# Sequence changes in a 71-residue minibinder against a DUF1697 domain-containing protein

The target was a DUF1697 domain-containing protein, shown here as the stretch that was modelled.

Target sequence: MAELRTLMEGLGHQAVRTHLQSGQAVFTAASGDEESLADGLAAAIERHFGFAVDVIVRDHAYLSAVVERCPFPAAELESKQLHVTYFSAPVTPDRFAGIDQQDHLPEEFRLGDRALYLYAPEGLGRSKLAERLSKPRVTKGVIATTRNWNTVRKLAELTED

Starting binder sequence: RRRRRRRRRLSAAERERLRRLFEEIRAFLRELFREAGAEPAGWAYDEENGVAYFILNGRLSLEIKIKDDDD

Here is the predicted structure of the unmutated complex.
Amino acid sequence: MAELRTLMEGLGHQAVRTHLQSGQAVFTAASGDEESLADGLAAAIERHFGFAVDVIVRDHAYLSAVVERCPFPAAELESKQLHVTYFSAPVTPDRFAGIDQQDHLPEEFRLGDRALYLYAPEGLGRSKLAERLSKPRVTKGVIATTRNWNTVRKLAELTED
Amino acid sequence: RRRRRRRRRLSAAERERLRRLFEEIRAFLRELFREAGAEPAGWAYDEENGVAYFILNGRLSLEIKIKDDDD
């Protein structure tokens, strides 16, 4: 509890810093960026609950831009036909060099800002393209999380405060 | 041969257990952020993929993914 309150104070007060006997990470929002906050939260959750998690922090401007810049006609699609994979860091096009778009039609993907849009008109369940996009060649060194379009829109809406 | 276990469907009981776990995580985050004035204001759970989202400070999204144990 004390170390959790220290993290909370750091996030909200910027100038508050405490050291705990267990050598727990001393994080403040002032000393960290989104990555430092993510690391601190992942550690706190694992310590409290006993299982490992990945944490990614994103702001509204980014989440809204992902929705606005969708290269597919999202209003005409069902949520299960359109997915976004969020990446924790930029990915380079060479990660996709082994994937020929012509082999997967009518499924398509397009890169965005730390994101990948996947059109799968039959959904993800049997999508070979989705499977190839999840392989280590594509995801090595980054955290990748895929969400259907309803979730993508909801995240942008929920952060609009 | 080497298969992804991601495609296994969760039972109703497994989905309920994950929902309860995410609710516990939400309560933990609420306590964590209360004194900083950054309490979670919104959330969404994706039990099938083991992911929860939480909104902090009205401007930040936390995406929390439970790691797969497939190695």
């Amino acid at each position: 509890m004390a170390e959790l309150r220290t993290l909370m104070e750091g996030l909200g007060h910027q100038a508050v810093r405490t050291h705990l006997q267990s050598g727990q990470a001393v994080f403040t929002a002032a000393s960290g960026d989104e990555e430092s906050l993510a690391d601190g939260l992942a550690a706190a959750i694992e310590r409290h609950f006993g299982f490992a998690v990945d944490v990614i922090v994103r702001d509204h401007a980014y989440l809204s831009a992902v929705v606005e810049r969708c290269p597919f006609p999202a209003a005409e699609l069902e949520s299960k036909q359109l997915h976004v994979t969020y990446f924790s860091a930029p990915v380079t096009p060479d990660r996709f060099a082994g994937i020929d778009q012509q082999d997967h039609l009518p499924e398509e993907f397009r890169l965005g800002d730390r994101a990948l849009y996947l059109y799968a008109p039959e959904g993800l369940g049997r999508s070979k393209l989705a499977e190839r996009l999840s392989k280590p060649r594509v995801t090595k060194g980054v955290i990748a999380t895929t969400r259907n379009w309803n979730t993508v829109r909801k995240l942008a809406e929920l952060t609009e405060d | 041969r080497r298969r992804r276990r991601r495609r296994r469907r969760l039972s109703a009981a497994e989905r309920e257990r994950l929902r309860r776990l995410f609710e516990e995580i939400r309560a933990f985050l609420r306590e964590l952020f209360r004194e900083a004035g950054a309490e979670p204001a919104g959330w969404a759970y994706d039990e099938e993929n083991g992911v929860a989202y939480f909104i902090l400070n009205g401007r930040l999204s936390l995406e929390i993914k439970i790691k797969d144990d497939d190695d």

Every structure described below, and every statement about binding, is the output of a computation; none of it was measured.

## 1. Val51 to Asn and Gly58 to Tyr

The first round changed Val51 to Asn in strand 2 and Gly58 to Tyr in the loop that follows it. Together the changes were predicted to diminish binding. Val51 had rested against the target's Arg147, whereas Asn51 found no lasting partner. Gly58 had paired backbone to backbone with the target's Asp161; Tyr58 lay against Phe27 of the target instead, and the whole binder shifted. A bulky ring in place of a residue with no side chain may have forced that shift. The parent sequence was kept.

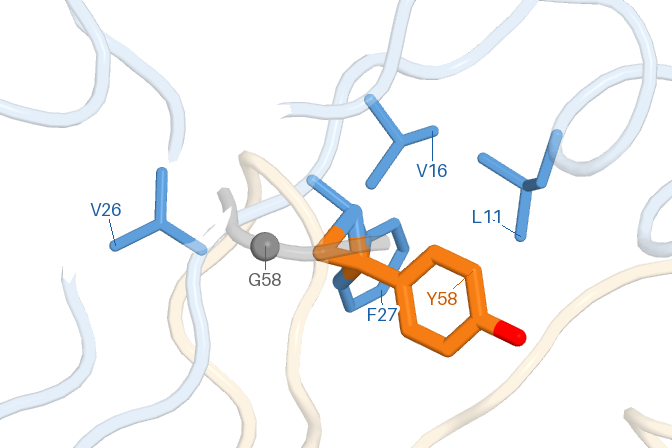
Gly58 to Tyr, with the old binder laid onto the new pose: old side chain gray, new one orange, and target residues Leu11, Val16, Val26 and Phe27 blue. Dashes in these pictures mark polar contacts in a single prediction; the description keeps to bonds found in a majority of the models.

## 2. Ala36 to Gln, Asn49 to Tyr and Glu63 to Ser

This round changed Ala36 to Gln near the end of helix 1, Asn49 to Tyr in a loop, and Glu63 to Ser in strand 3. The set was expected to enhance affinity. Gln36 exchanged a contact with the target's Leu11 for a hydrogen bond to His19. Asn49 had only grazed Arg147, but Tyr49 lay against His83, Thr146 and Arg147. Glu63 had formed salt bridges with Arg58 and Arg147 and a hydrogen bond to Thr145. Ser63 kept the backbone pairing with Ile56 and a hydrogen bond to Arg147. The binder's Tyr53 lost its own hydrogen bond to Arg147, and the pose moved. The broad aromatic ring at position 49 may have helped offset the lost charge pairs, but the three changes were not separated. All three entered the parent sequence.

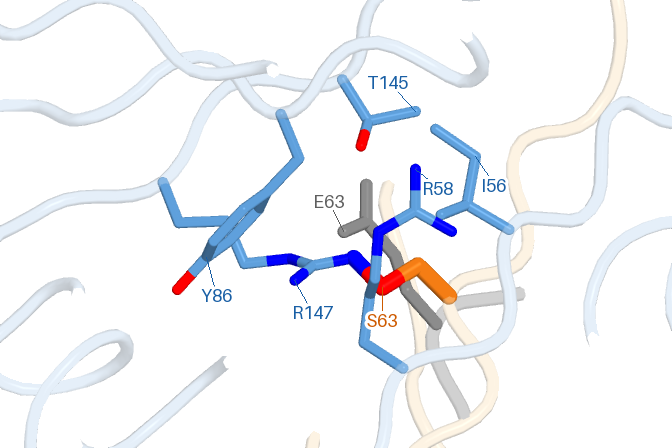
Glu63 to Ser, with target residues Ile56, Arg58, Tyr86, Thr145 and Arg147.

## 3. Phe28 to Ser and Tyr53 to Ser

Here Phe28 in helix 1 and Tyr53 in strand 2 both became Ser. The pair was computed to be strongly unfavorable. In the parent sequence, Phe28 sat among the target's Ala44, Ile45, His48 and Phe49, while Tyr53 covered Arg147, Thr151 and Leu155. The variant could not be placed with confidence, so its new contacts cannot be read. Ser is small and polar, and probably could not fill the space of either aromatic ring. Neither change was kept.

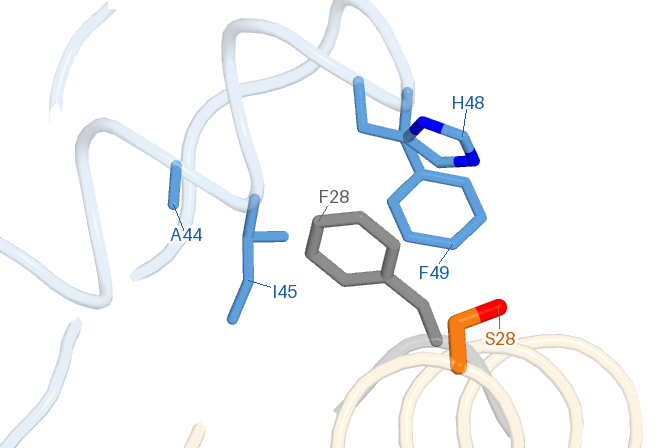
Phe28 to Ser, with the variant laid onto the earlier design's pose, beside target residues Ala44, Ile45, His48 and Phe49.

## 4. Tyr53 to Trp, Ser61 to Asn and Ile66 to Lys

Tyr53 in strand 2 was changed again, this time to Trp, alongside Ser61 to Asn and Ile66 to Lys in strand 3. The combination was expected to hurt affinity badly. Tyr53 had covered Arg147, Thr151 and Leu155 of the target, Ser61 had paired through its backbone with Arg58, and Ile66 had rested on Phe51. No reliable placement emerged for the variant. A charged Lys is a poor substitute for Ile against a Phe, which may account for part of the loss; the share due to Trp53 or Asn61 is unknown. The parent sequence stood.

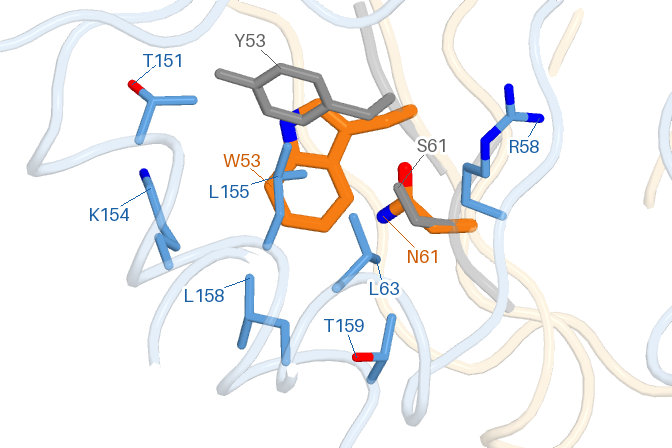
Ser61 to Asn and Tyr53 to Trp, with target residues Arg58, Leu63, Thr151, Lys154, Leu155, Leu158 and Thr159.

## 5. Ala41 to Lys and Arg59 to Pro

Two changes were made here: Ala41 to Lys in the loop after helix 1, and Arg59 to Pro at the start of strand 3. They were predicted to diminish binding. Ala41 had no lasting contact with the target, and Lys41 came only faintly near Leu158 and Glu160. Position 59 kept its backbone hydrogen bond with the target's His60 after the change. The pose shifted, but these contacts do not explain the drop. Both changes were set aside.

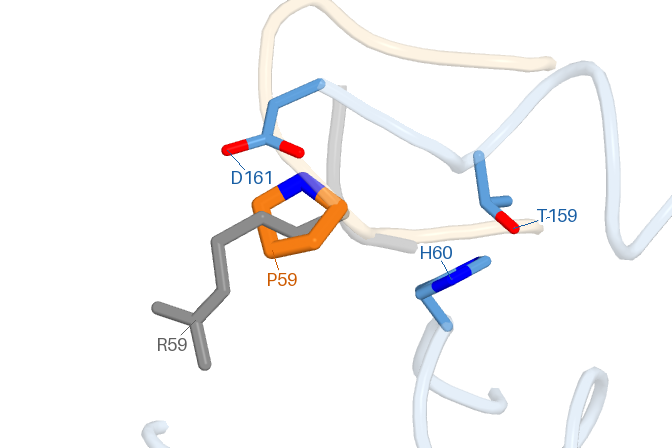
Arg59 to Pro, with target residues His60, Thr159 and Asp161.

## 6. Leu62 to Thr and Ser63 to Asn

Neighboring residues in strand 3 were changed: Leu62 to Thr and Ser63 to Asn. Affinity was expected to fall sharply. Leu62 had touched the target's Leu41, while Ser63 had paired with the Ile56 backbone and hydrogen-bonded to Arg147. The model gave no trustworthy position for the altered binder. Thr is more polar than Leu and so probably suits a hydrophobic neighbor less well, though the effect of Asn63 cannot be told apart. The parent sequence was unchanged.

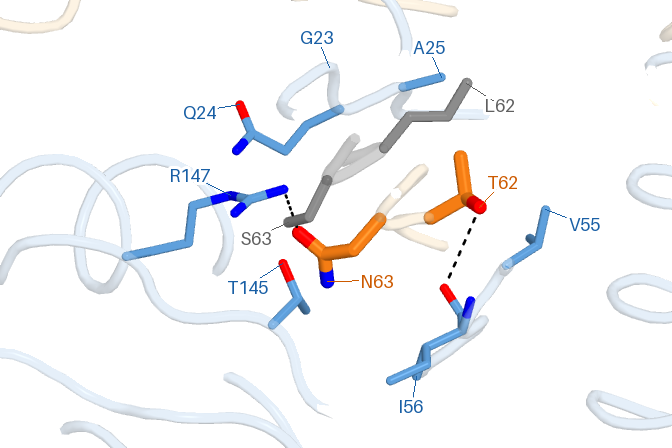
Ser63 to Asn and Leu62 to Thr, with target residues Gly23, Gln24, Ala25, Val55, Ile56, Thr145 and Arg147.

## 7. Arg8 to Lys and Ser63 to Lys

Arg8 in the N-terminal loop became Lys, and Ser63 in strand 3 also became Lys. This pair was computed to be highly unfavorable. Arg8 had made no lasting contact with the target, and its change preserved the positive charge. Ser63 had hydrogen-bonded to Arg147 and paired with Ile56 through its backbone. The new pose was too uncertain to interpret. A likely cause is repulsion, since Lys63 would bring a positive charge toward the target's Arg147. Neither Lys was carried forward.

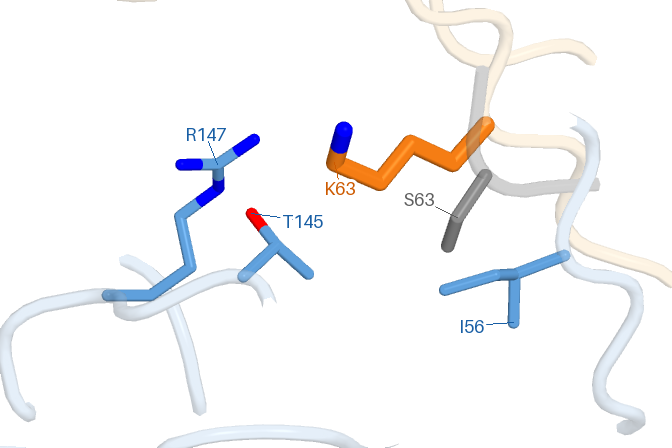
Ser63 to Lys, with target residues Ile56, Thr145 and Arg147.

## 8. Glu35 to Leu and Leu56 to Tyr

This round changed Glu35 to Leu in helix 1 and Leu56 to Tyr in strand 2. The result was expected to hurt binding. Glu35 had made only a marginal contact with the target's His19; Leu35 settled against Leu20. Position 56 had no steady contact before or after. The binder shifted as a whole, yet the contacts at these two positions do not show why the prediction worsened. The parent sequence remained in place.

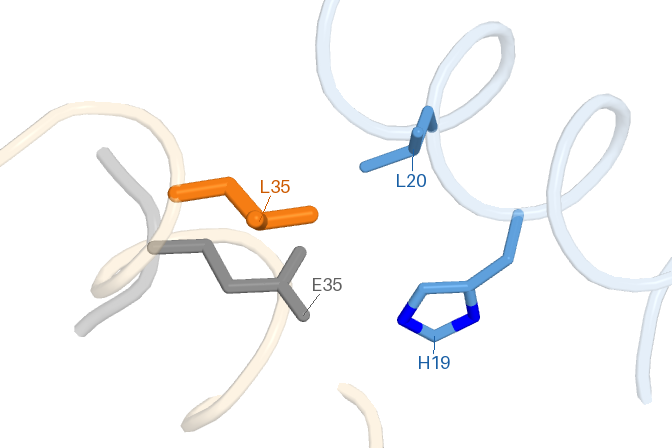
Glu35 to Leu, with target residues His19 and Leu20.

## 9. Phe33 to Gln and Ala41 to Leu

Phe33 in helix 1 became Gln, and Ala41 in the following loop became Leu. Together they were predicted to diminish binding greatly. Phe33 had lain against the target's Leu41, but Gln33 only brushed Phe27. Position 41 stayed free of lasting contacts. As the pose shifted, the binder's Leu29 left Ile45 and its Tyr49 left Thr146. Replacing a hydrophobic ring with a polar side chain probably weakened the helix's hold. Both changes were dropped.

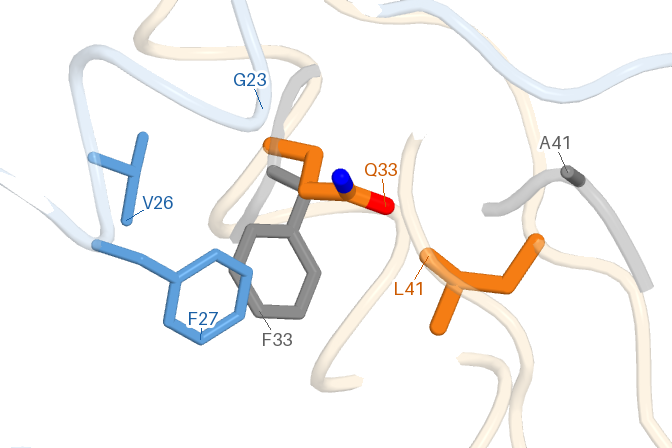
Phe33 to Gln and Ala41 to Leu, with the old binder laid onto the new pose, and target residues Gly23, Val26 and Phe27.

## 10. Tyr49 to His, Gly58 to Glu and Ser63 to Asp

Three changes were combined: Tyr49 to His and Gly58 to Glu in loops, and Ser63 to Asp in strand 3. They were computed to be unfavorable. His49 kept Thr146 but lost His83 and Arg147. Gly58 had skirted residues 158 to 161 of the target; the backbone of Glu58 hydrogen-bonded to His60, as did the backbones of the binder's Asn57, Leu60 and Ser61. Asp63 kept its pairing with Ile56 and made a salt bridge with Arg147. Ile55 lost Thr159 as the pose moved. The smaller ring of His49 probably covered less of the target, and the added salt bridge did not make up the difference. The parent sequence was retained.

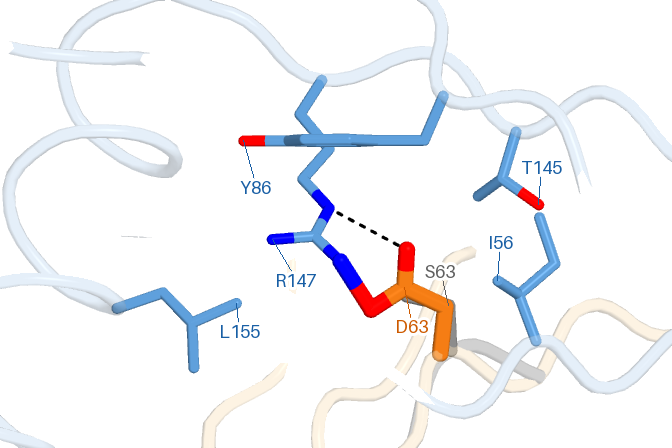
Ser63 to Asp, with target residues Ile56, Tyr86, Thr145, Arg147 and Leu155.

## 11. Arg9 to His, Leu62 to Tyr and Lys65 to His

Arg9 in the N-terminal loop became His, while in strand 3 Leu62 became Tyr and Lys65 became His. The set was expected to reduce affinity severely. Arg9 had no steady contact, and neither did His9. Tyr62 left the target's Leu41 for Phe27 and Asp59. The backbone pairing of residue 65 moved from Asp54 to Ile56, and His65 also touched Leu155. Tyr53 gained a hydrogen bond to Arg147, but Leu60 lost Val57 and Asp59. Tyr62 is larger than Leu and may have pushed the strand out of place. None of the three was adopted.

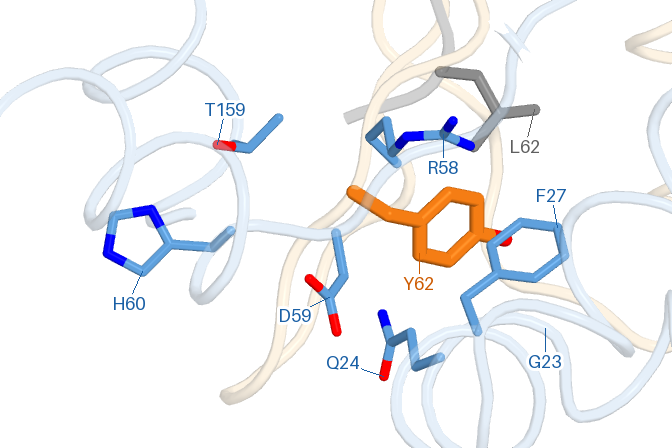
Leu62 to Tyr, with the old binder laid onto the new pose, and target residues Gly23, Gln24, Phe27, Arg58, Asp59, His60 and Thr159.

## 12. Glu24 to Met, Glu35 to Met and Ile64 to Ala

Two helix 1 residues, Glu24 and Glu35, became Met, and Ile64 in strand 3 became Ala. A large loss of binding was predicted. Glu24 had lain against the target's Phe49, Glu35 had made slight contact with His19, and Ile64 had rested on Val53. The modelled arrangement was not dependable enough to show what replaced these contacts. Ala is much smaller than Ile and probably left Val53 poorly covered, but the two Met changes may also have contributed. The parent sequence was left alone.

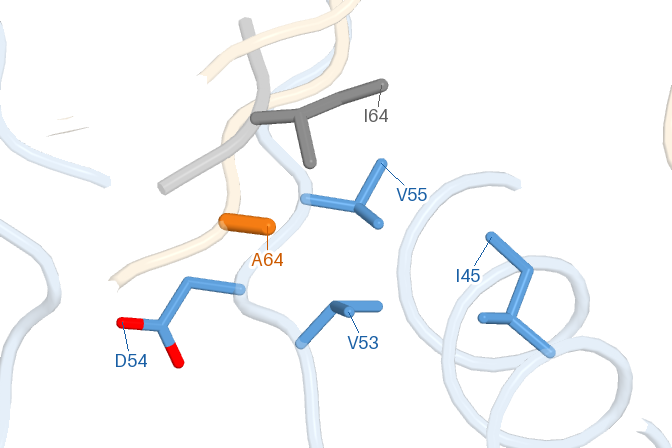
Ile64 to Ala, with target residues Ile45, Val53, Asp54 and Val55.

## 13. Ile25 to Leu and Leu56 to Arg

Ile25 in helix 1 became Leu, and Leu56 in strand 2 became Arg. This was computed to be very unfavorable. Ile25 had sat among the target's Ile45, Phe49 and Phe51, whereas Leu56 had no steady contact. The variant's pose was uncertain. Ile and Leu are alike in size and polarity, so the contacts offer no clear reason for so large a drop, and either change could be responsible. Neither was kept.

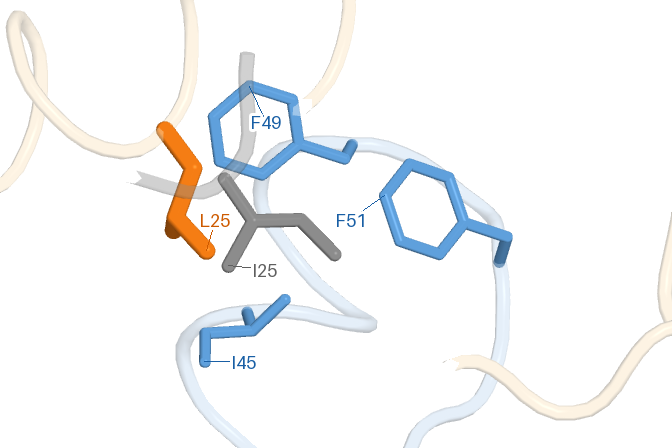
Ile25 to Leu, with target residues Ile45, Phe49 and Phe51.

## 14. Glu35 to Tyr and Ile64 to Lys

This round changed Glu35 to Tyr in helix 1 and Ile64 to Lys in strand 3. Binding was expected to suffer heavily. Tyr35 lost the faint contact with His19. Lys64 gave up Val53, paired through its backbone with Asp54 and touched Thr145. In the shifted pose, Leu29 reached Leu41, Phe33 reached Val26, and Glu48 hydrogen-bonded to Asn148. Against that, Phe28 and Leu29 both lost Ile45, and Tyr49 lost Thr146. A charged side chain was probably ill suited to the hydrophobic place Ile64 had held. The parent sequence persisted.

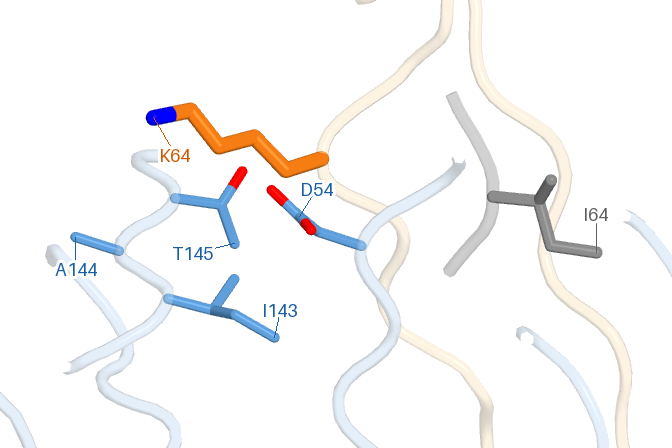
Ile64 to Lys, with the old binder laid onto the new pose, and target residues Asp54, Ile143, Ala144 and Thr145.

## 15. Glu48 to Lys and Lys65 to His

Glu48 in a loop became Lys, and Lys65 in strand 3 became His. The changes were predicted to diminish binding. Position 48 had no steady contact with the target in either version. Position 65 kept its backbone pairing with Asp54. The pose shifted, but the listed contacts were otherwise the same and leave the loss unexplained. Both original residues stayed.

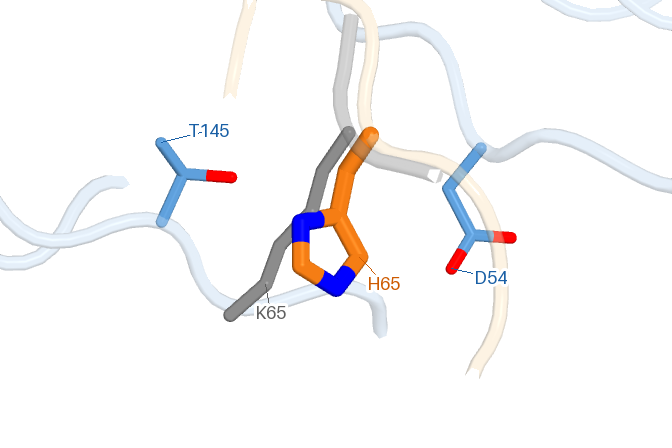
Lys65 to His, with target residues Asp54 and Thr145.

## 16. Phe33 to Trp and Leu56 to Asn

Phe33 in helix 1 was changed to Trp, and Leu56 in strand 2 to Asn. The pair was expected to reduce affinity by a wide margin. Phe33 had touched the target's Leu41; Trp33 held no steady contact, and Leu29 lost Ile45 when the pose moved. Position 56 touched nothing lastingly before or after. Trp is larger than Phe and may not have fitted the same space. The parent sequence went on unaltered.

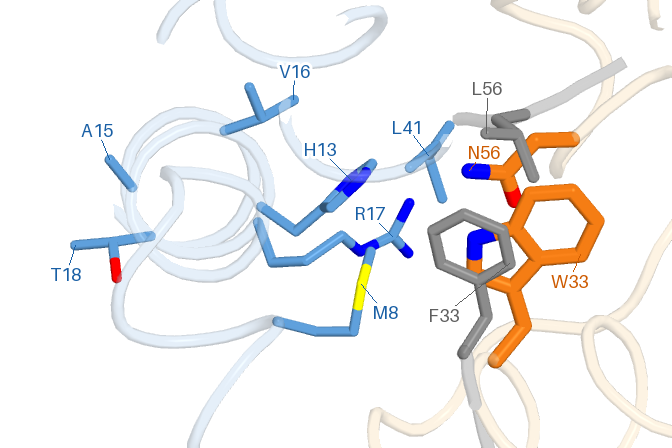
Phe33 to Trp and Leu56 to Asn, with target residues Met8, His13, Ala15, Val16, Arg17, Thr18 and Leu41.

## 17. Arg7 to Gly and Lys67 to Arg

Arg7 in the N-terminal loop became Gly, and Lys67, in the loop after strand 3, became Arg. Together they were computed to be favorable. Position 7 had no steady contact in either version. Arg67 kept the backbone pairing with the target's Ala52 and the salt bridge with Asp54, and its side chain added a hydrogen bond to the backbone of Val53. Tyr53 regained a hydrogen bond to Arg147, and Lys65 touched Thr145. Arg keeps the positive charge of Lys and can form more hydrogen bonds, which may have helped. Both changes joined the parent sequence.

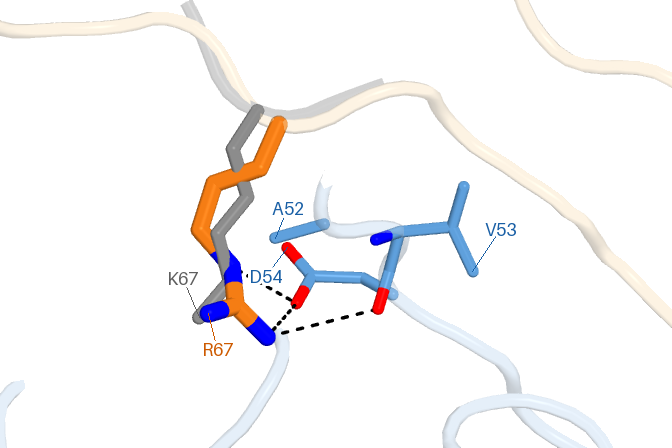
Lys67 to Arg, with target residues Ala52, Val53 and Asp54.

## 18. Lys65 to Met and Arg67 to Phe

Lys65 in strand 3 became Met, and the newly placed Arg67 became Phe. This was predicted to weaken binding drastically. Met65 lost the backbone pairing with Asp54, though it touched Ile56 and Thr145. Phe67 still lay against Asp54 but gave up the salt bridge, the pairing with Ala52 and the hydrogen bond to Val53. Tyr49 also lost a hydrogen bond to His83 and its contact with Arg147. Phe carries no charge to answer Asp54, a probable part of the loss. The parent sequence kept Lys65 and Arg67.

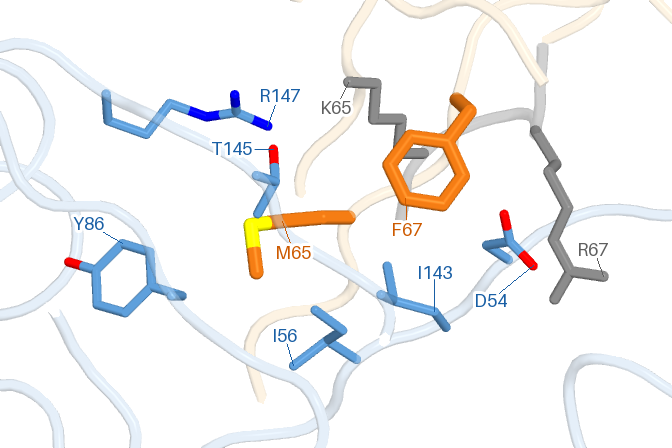
Lys65 to Met and Arg67 to Phe, with the old binder laid onto the new pose, and target residues Asp54, Ile56, Tyr86, Ile143, Thr145 and Arg147.

## 19. Arg1 to Gln and Leu62 to Val

Arg1 at the N-terminus became Gln, and Leu62 in strand 3 became Val. The pair was expected to help binding. Position 1 made no steady contact before or after. Val62 moved from the target's Leu41 to Val57, and Ile64 gained a contact with Val53, while Tyr53 lost its hydrogen bond to Arg147. Val is smaller than Leu but still hydrophobic, which may suit this place beside Val57. Both changes were accepted.

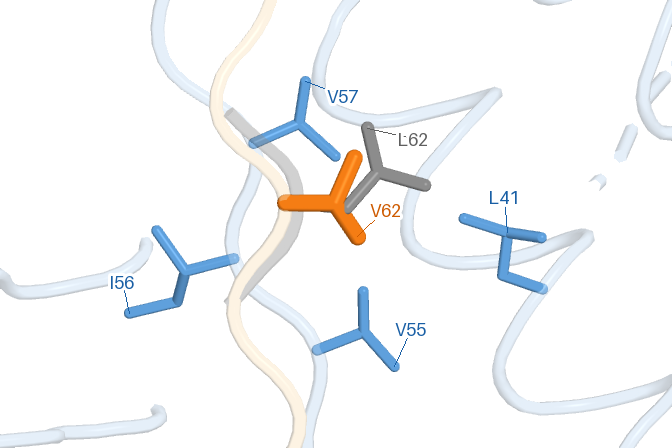
Leu62 to Val, with target residues Leu41, Val55, Ile56 and Val57.

## The final design

The best design overall was the parent sequence as it stood after round 19. It carried Gln1, Gly7, Gln36, Tyr49, Val62, Ser63 and Arg67, and was predicted to bind far better than the starting sequence.

Final binder sequence: QRRRRRGRRLSAAERERLRRLFEEIRAFLRELFREQGAEPAGWAYDEEYGVAYFILNGRLSVSIKIRDDDD

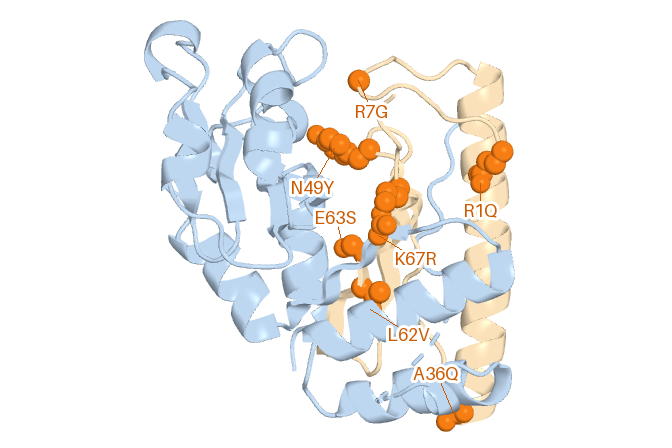
The whole final complex, with the target pale blue, the binder pale orange, and side chains that differ from the start as orange spheres.

## What this target wants from a binder

The predictions favored a hydrophobic face on helix 1. Leu21, Ile25, Phe28, Leu29 and Phe33 met the target's Leu41, Ala44, Ile45, Phe49 and Phe51. Position 33 seemed to need Phe itself, since rounds with polar Gln or larger Trp both fell far behind. Ser at position 28 also fared badly, though only alongside a change at Tyr53.

In strand 3, position 64 favored a hydrophobic side chain of Ile's size beside Val53; rounds with Ala or Lys there were much worse. Position 62 appeared to favor a compact hydrophobic residue, with Val ahead of Leu and both Thr and Tyr in losing combinations. At position 63, Ser did better than Asn, Lys or Asp, and Lys is best avoided so close to Arg147. Lys65 was worth keeping, as rounds with His or Met lost ground.

Around Arg147, the predictions favored Tyr at positions 49 and 53. After strand 3, a positive side chain at position 67 answered Asp54, with Arg preferred to Lys. Gly58 was best left without a side chain, given the losses with Tyr and Glu.

Most of these lessons come from changes made together, so the share owed to each remains uncertain. Changes at positions 35, 41, 48 and 56, which had little or no contact with the target, appeared only in losing rounds and offered no clear route to improvement.